The target is a bacterial Trm112 family protein, or possibly one domain of it: MALQPWFAQLLVCPESKKPLIYFRDENFLFCPDSKLKYRIEDDIPVLLVDEAERLSDERVAELLAAAREQGLVS

Its site combines helices and loops, and the starting design against it is an 87-residue minibinder: QNSSSSRLYEFIAQFKDIMGVIHEAVLYVKPSERLEELKKNAKKMLKRNLEILARKSGVVSKEILEEAIKKMEEHVDKLIEEIKKQQ

This is the structural model for those sequences.
Amino acid sequence: MALQPWFAQLLVCPESKKPLIYFRDENFLFCPDSKLKYRIEDDIPVLLVDEAERLSDERVAELLAAAREQGLVS
Amino acid sequence: QNSSSSRLYEFIAQFKDIMGVIHEAVLYVKPSERLEELKKNAKKMLKRNLEILARKSGVVSKEILEEAIKKMEEHVDKLIEEIKKQQ
Repeated sequence: MALQPWFAQLLVCPESKKPLIYFRDENFLFCPDSKLKYRIEDDIPVLLVDEAERLSDERVAELLAAAREQGLVS
Repeated sequence: QNSSSSRLYEFIAQFKDIMGVIHEAVLYVKPSERLEELKKNAKKMLKRNLEILARKSGVVSKEILEEAIKKMEEHVDKLIEEIKKQQ
């Protein structure tokens, strides 16, 4: 069963405790505060900090810009 | 430090972090009709994350993992039932 956006929208980053941004088409979860990208396996979020990709400041800025373009943040 | 005690403490800490994510999700779910679907999604996510975490730790036996999953599922059931009573 595909990850539902309403469920994804309820998830917070386990490190920062801030809401995650769900990139639906690219199929991952992003935390701008902790600079972490969490993968989704078989439509199941993997919310383990040690499994997350730590992002550069440049990549975080790119993803925030993409999130604004896609209407995922204000 | 990769001692067995240190790795077990890290497992427990990360398990609590993931449970905290579910506690937050339960508090904000709307409408209440989604509570049963949230319960199913939460259990599925928690089980997969516990399995990954236990494998990485190297110090959590299959028996301990199965018991942790069972207790997690019971806790999620109780949490959802508590929220239903408040609505």

The site offers the nonpolar Trp6, Phe7, Leu10 and Val12, along with a hydrophobic stretch from Ile44 to Leu48 flanked by acidic residues. All structures and binding changes here are predictions, not measurements. Each step makes substitutions in the best design so far.

Do serine in place of Gln14, leucine in place of Ala25, proline in place of Ala42 and phenylalanine in place of Leu53 impair binding?

Result: Yes, predicted binding is greatly impaired. Leu25 keeps its contact with target Leu10, but Phe53 only grazes target Leu48. Proline may also distort the binder's helix, though its effect is not isolated.

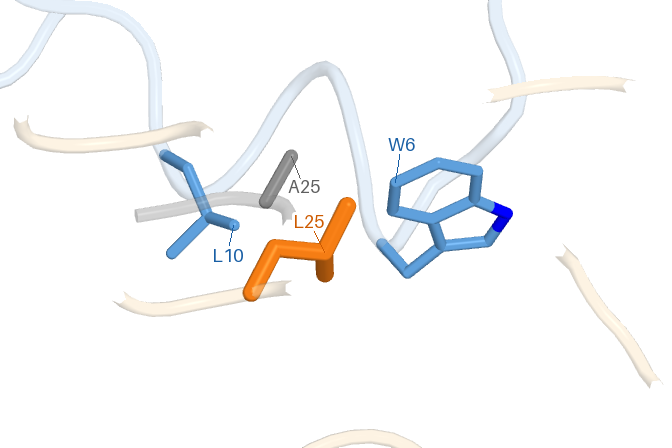
Leucine in place of Ala25 near target Trp6 and Leu10, overlaid with the old side chain gray, the new orange and the target blue. Only one of the repeated predictions is pictured each time, with dashes for its possible hydrogen bonds; some don't hold up in repeat predictions, and the text doesn't count them.

With methionine in place of Gln14, aspartate in place of Glu24, leucine in place of Arg48 and arginine in place of Lys56, is binding tighter, looser or the same?

Result: Much looser, as modelled. Leu48 cannot form arginine's salt bridges to target Glu41 and Asp42, and the shorter Asp24 loses target Val12. Either loss could contribute.

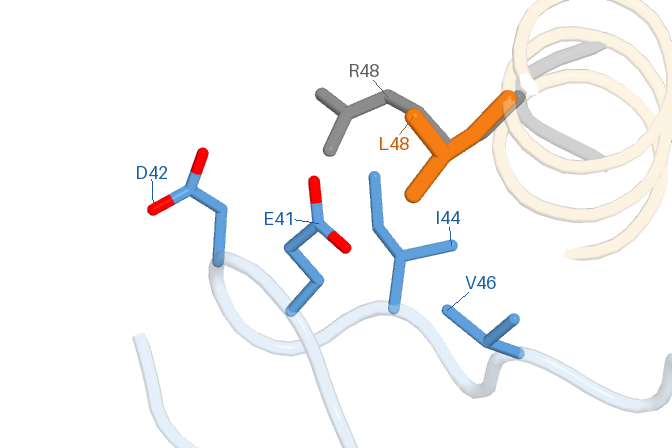
Leucine in place of Arg48, with target Glu41, Asp42, Ile44 and Val46.

Does arginine in place of Lys30 improve binding?

Result: Yes, predicted binding improves, and the substitution is kept. Neither loop residue touches the target steadily. Binder Val21 gains contact with target Leu47, but the contacts offer no clear explanation.

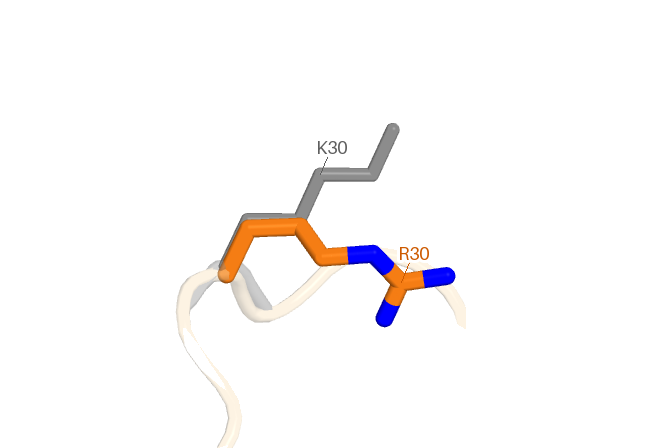
Arginine in place of Lys30, with no target residue near enough to draw.

Does tyrosine in place of Ala42 make the binder less effective?

Result: Yes, far less effective in the prediction. Tyrosine rests against target Phe7, which alanine only brushed, but the binder shifts and its Ile18 and Val21 lose contacts. The ring may be too bulky for this helix position.

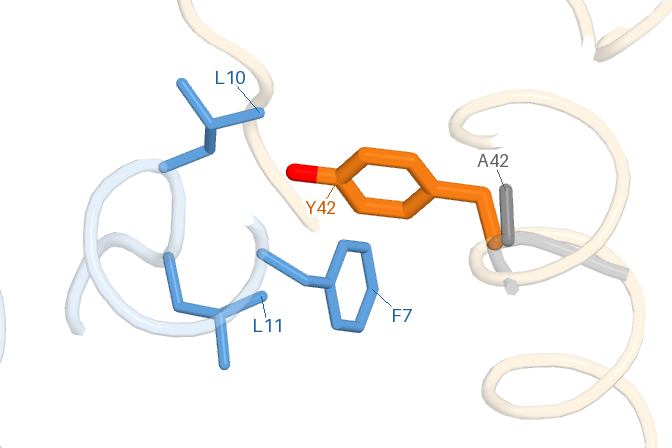
Tyrosine in place of Ala42, with target Phe7, Leu10 and Leu11.

Does alanine in place of Val29 impair binding?

Result: Yes, computed binding is impaired. This strand position still meets target Leu10, though alanine probably covers less of it. Binder Val21 also loses target Leu11 and Leu47.

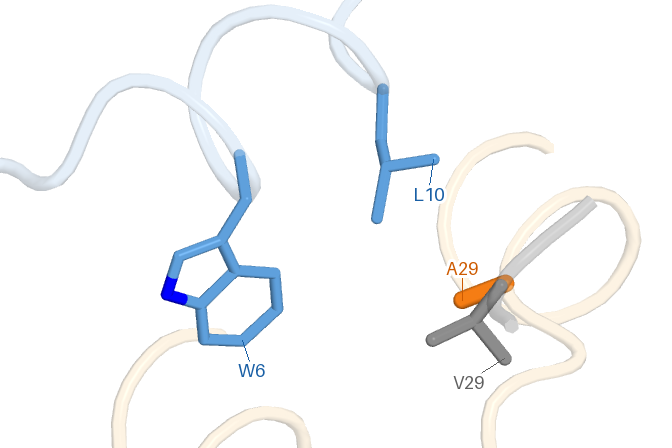
Alanine in place of Val29, with target Trp6 and Leu10.

What is the verdict on aspartate in place of Glu24, glycine in place of Ala25 and glutamate in place of both Ala42 and Lys44: tighter, looser or the same?

Result: Far looser by prediction, with no reliable placement of the binder. The old residues lie by target Val12, Leu10, Phe7 and Ile44. Added negative charge plausibly suits this greasy, acid-edged site poorly, and glycine may loosen the strand.

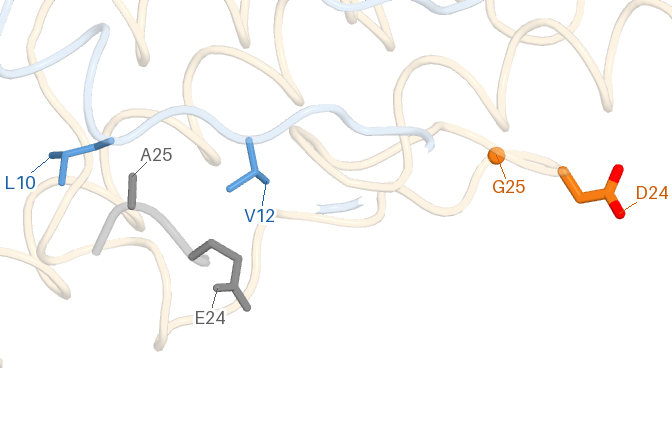
Aspartate in place of Glu24 and glycine in place of Ala25, overlaid on the earlier pose beside target Leu10 and Val12.

Does phenylalanine in place of Leu53, on its own, improve binding?

Result: No, it makes predicted binding worse. Leucine sits against target Leu48, whereas the ring hardly meets it, suggesting that shape matters here as well as hydrophobicity.

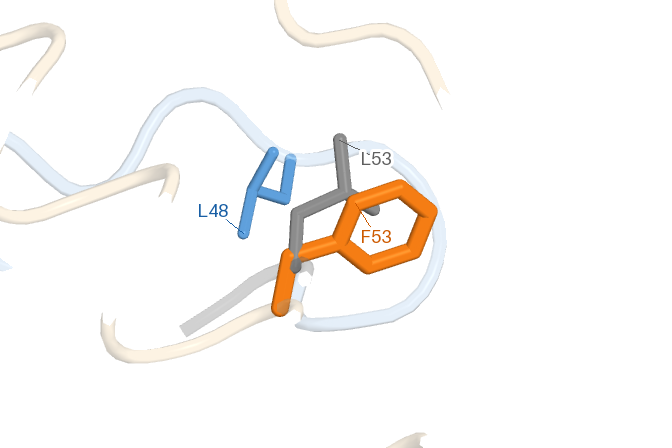
Phenylalanine in place of Leu53, with target Leu48.

Does leucine in place of Arg34 render the binder less effective?

Result: No, it is predicted to be more effective and is carried forward. Both loop residues touch target Trp6, but uncharged leucine may suit the ring better. The binder also shifts: its Ile18 leaves target Leu48, while its Leu8 and Tyr28 meet target Val12, Tyr28 adding a backbone hydrogen bond.

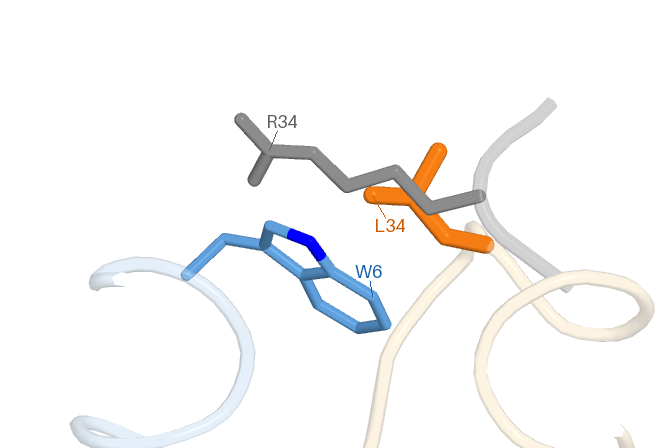
Leucine in place of Arg34, with target Trp6.

Do tryptophan in place of Tyr9, leucine in place of Lys40, arginine in place of Lys44 and valine in place of Met45 impair binding?

Result: No, modelled binding improves, and all four are kept. Where methionine touched target Ile44 and Leu47, valine meets target Phe7, Ile44 and Pro45. Arg44 retains target Ile44, and binder positions 9 and 40 make no lasting contact. Valine may help by linking the two hydrophobic patches, but the gain belongs to the group.

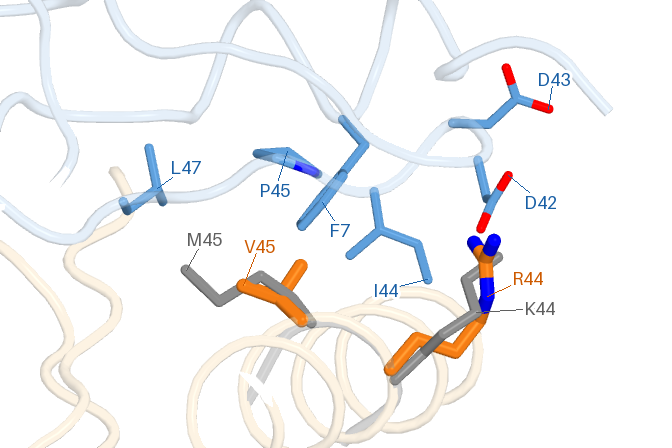
Valine in place of Met45 and arginine in place of Lys44, near target Phe7, Ile44 and Pro45.

Does isoleucine in place of Val45 give tighter, looser or the same binding?

Result: About the same, as computed, so valine stays. Both branched side chains touch target Phe7, Ile44 and Pro45, and the extra carbon seems to add little.

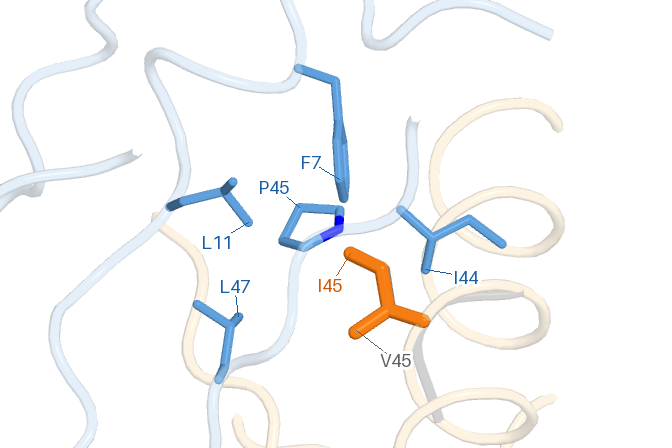
Isoleucine in place of Val45, near target Phe7, Ile44 and Pro45.

Does leucine in place of Asn41 improve binding?

Result: No, it is predicted to be roughly neutral and is not kept. Leucine reaches target Trp6 as well as Phe7, but binder Arg48 loses its salt bridge to target Glu41, perhaps offsetting the gain.

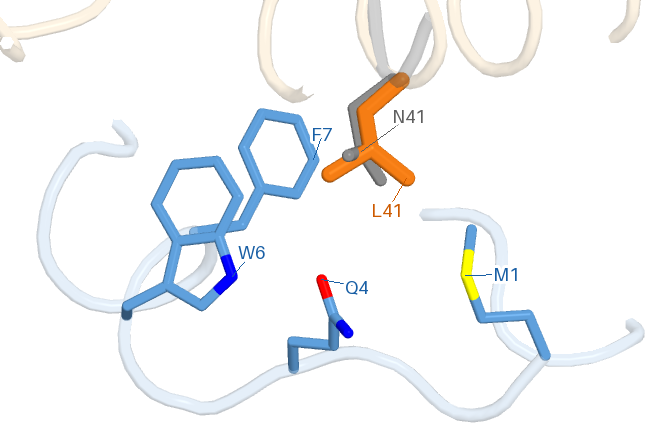
Leucine in place of Asn41, near target Trp6 and Phe7.

Do tryptophan in place of Val29, tyrosine in place of Ser32, leucine in place of Arg44 and phenylalanine in place of Asn49 make the binder less effective?

Result: Yes, far less effective by prediction, and no dependable bound arrangement emerges. Phenylalanine cannot supply asparagine's hydrogen bonds to the backbone of target Pro45 and Leu47, and the other two rings may crowd target Leu10.

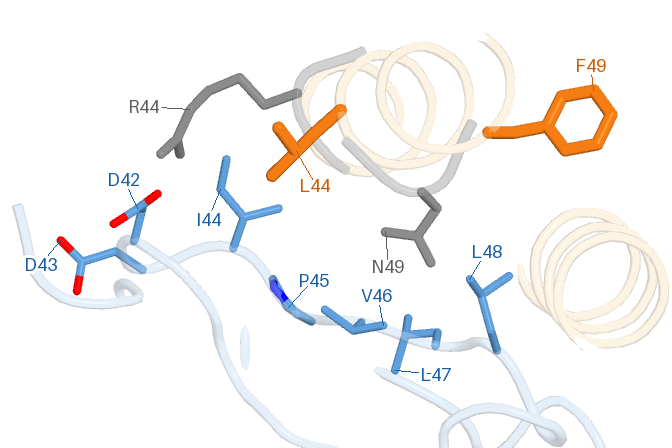
Phenylalanine in place of Asn49 and leucine in place of Arg44, overlaid on the earlier pose beside target Ile44 through Leu48.

Do valine in place of Leu8, tryptophan in place of Tyr28, glycine in place of Val29 and leucine in place of Arg30 impair binding?

Result: Yes, predicted binding suffers badly. The binder shifts, and its positions 8, 28 and 29 let go of the target's Leu10 and Val12 patch. Leu30 meets target Trp6 but no longer hydrogen-bonds to target Gln9 and Leu10. The lost backbone pairing probably matters.

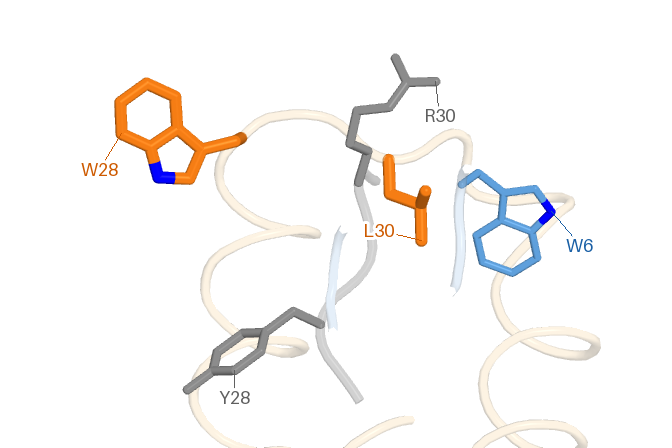
Tryptophan in place of Tyr28 and leucine in place of Arg30, overlaid on the new pose with target Trp6.

With tyrosine in place of Glu37, is binding tighter, looser or the same?

Result: Much the same in the model, so glutamate stays. Both lean on target Trp6, and an aromatic partner brings no evident advantage.

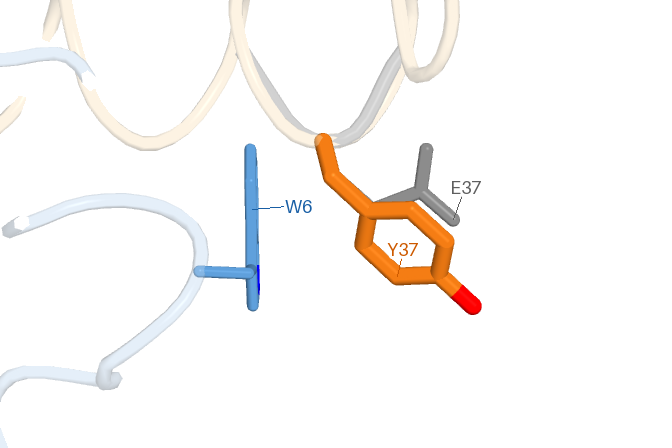
Tyrosine in place of Glu37, with target Trp6.

Does lysine in place of Arg30 improve binding?

Result: No, the predicted effect is roughly neutral, and arginine stays. Both hydrogen-bond to the backbone of target Gln9 and Leu10. Arginine's earlier advantage does not show in this setting.

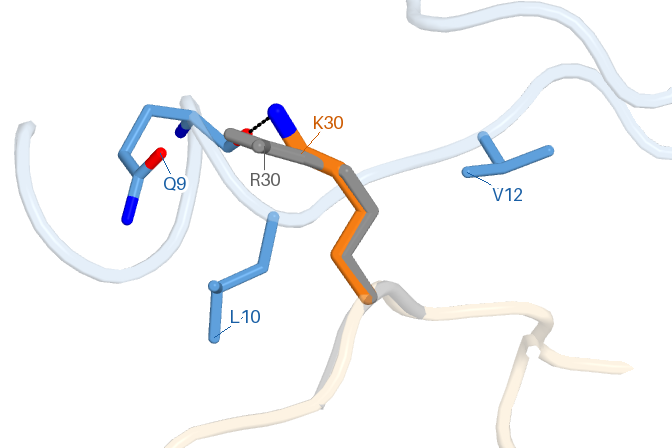
Lysine in place of Arg30, with target Gln9, Leu10 and Val12.

Do threonine in place of Ser32, tyrosine in place of Leu34, leucine in place of Asn41 and lysine in place of Arg44 render the binder less effective?

Result: No, it is expected to be about equally effective, and none is kept. Thr32 and Tyr34 preserve contacts with target Leu10 and Trp6, respectively. Leu41 adds target Trp6 while Lys44 nearly loses target Ile44, changes that may balance.

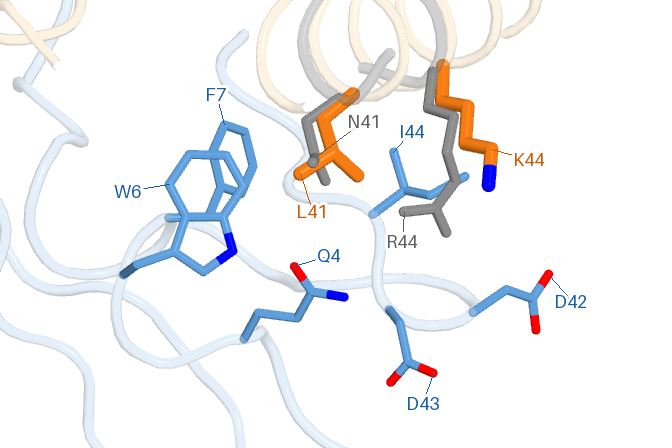
Leucine in place of Asn41 and lysine in place of Arg44, near target Trp6, Phe7 and Ile44.

Do tryptophan in place of Val26, leucine in place of Tyr28, arginine in place of Ile52 and tyrosine in place of Lys56 impair binding?

Result: Yes, computed binding is severely impaired. The binder moves, losing backbone hydrogen bonds at its positions 28 and 30. Arg52 pairs with target Glu41 but approaches the like-charged target Arg39, and Tyr56 gives up the salt bridge to target Glu51. These costs seem to outweigh Trp26's new contacts with target Trp6 and Leu10.

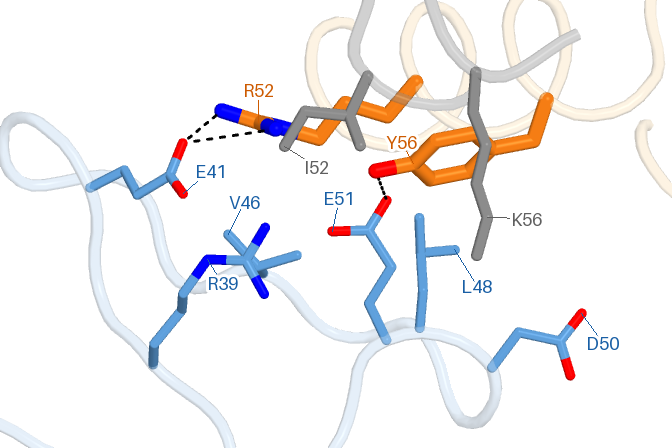
Arginine in place of Ile52 and tyrosine in place of Lys56, near target Arg39, Glu41 and Glu51.

The best design overall carries Trp9, Arg30, Leu34, Leu40, Arg44 and Val45, has a confidently modelled interface, and is predicted to bind far better than the start: QNSSSSRLWEFIAQFKDIMGVIHEAVLYVRPSELLEELKLNAKRVLKRNLEILARKSGVVSKEILEEAIKKMEEHVDKLIEEIKKQQ

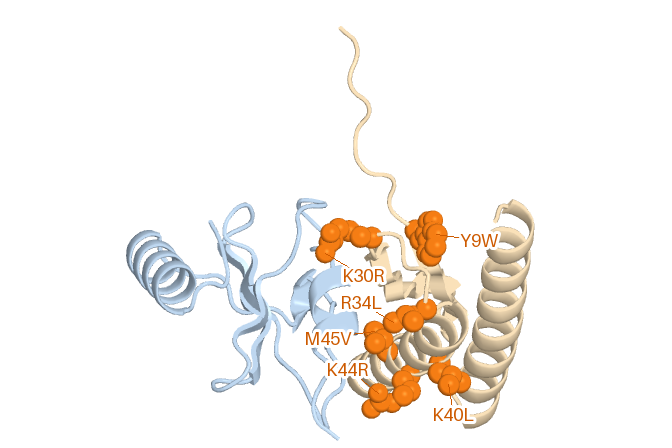
The final complex, with the target pale blue, the binder pale orange and substituted side chains as orange spheres.

What does this target want from a binder? The predictions favor a strand and loop that hydrogen-bond to the target's backbone through Tyr28 and arginine or lysine at 30, with Val29 covering target Leu10 and an uncharged residue such as Leu34 against target Trp6.

Along the binder's helix, they favor valine or isoleucine at 45 between target Phe7 and Ile44, and aliphatic Ile52 and Leu53 on target Leu48. Binder Asn49 bonds to the target's backbone, while positive Arg48 and Lys56 meet its acidic rim. The evidence for binder positions 28, 48, 49, 52 and 56 comes only from contacts and grouped substitutions. Positions 37 and 41 tolerate change.

The predictions argue against tyrosine at 42, phenylalanine at 53, shrinking Val29, and combinations that add acids beside the hydrophobic site or sacrifice backbone hydrogen bonds.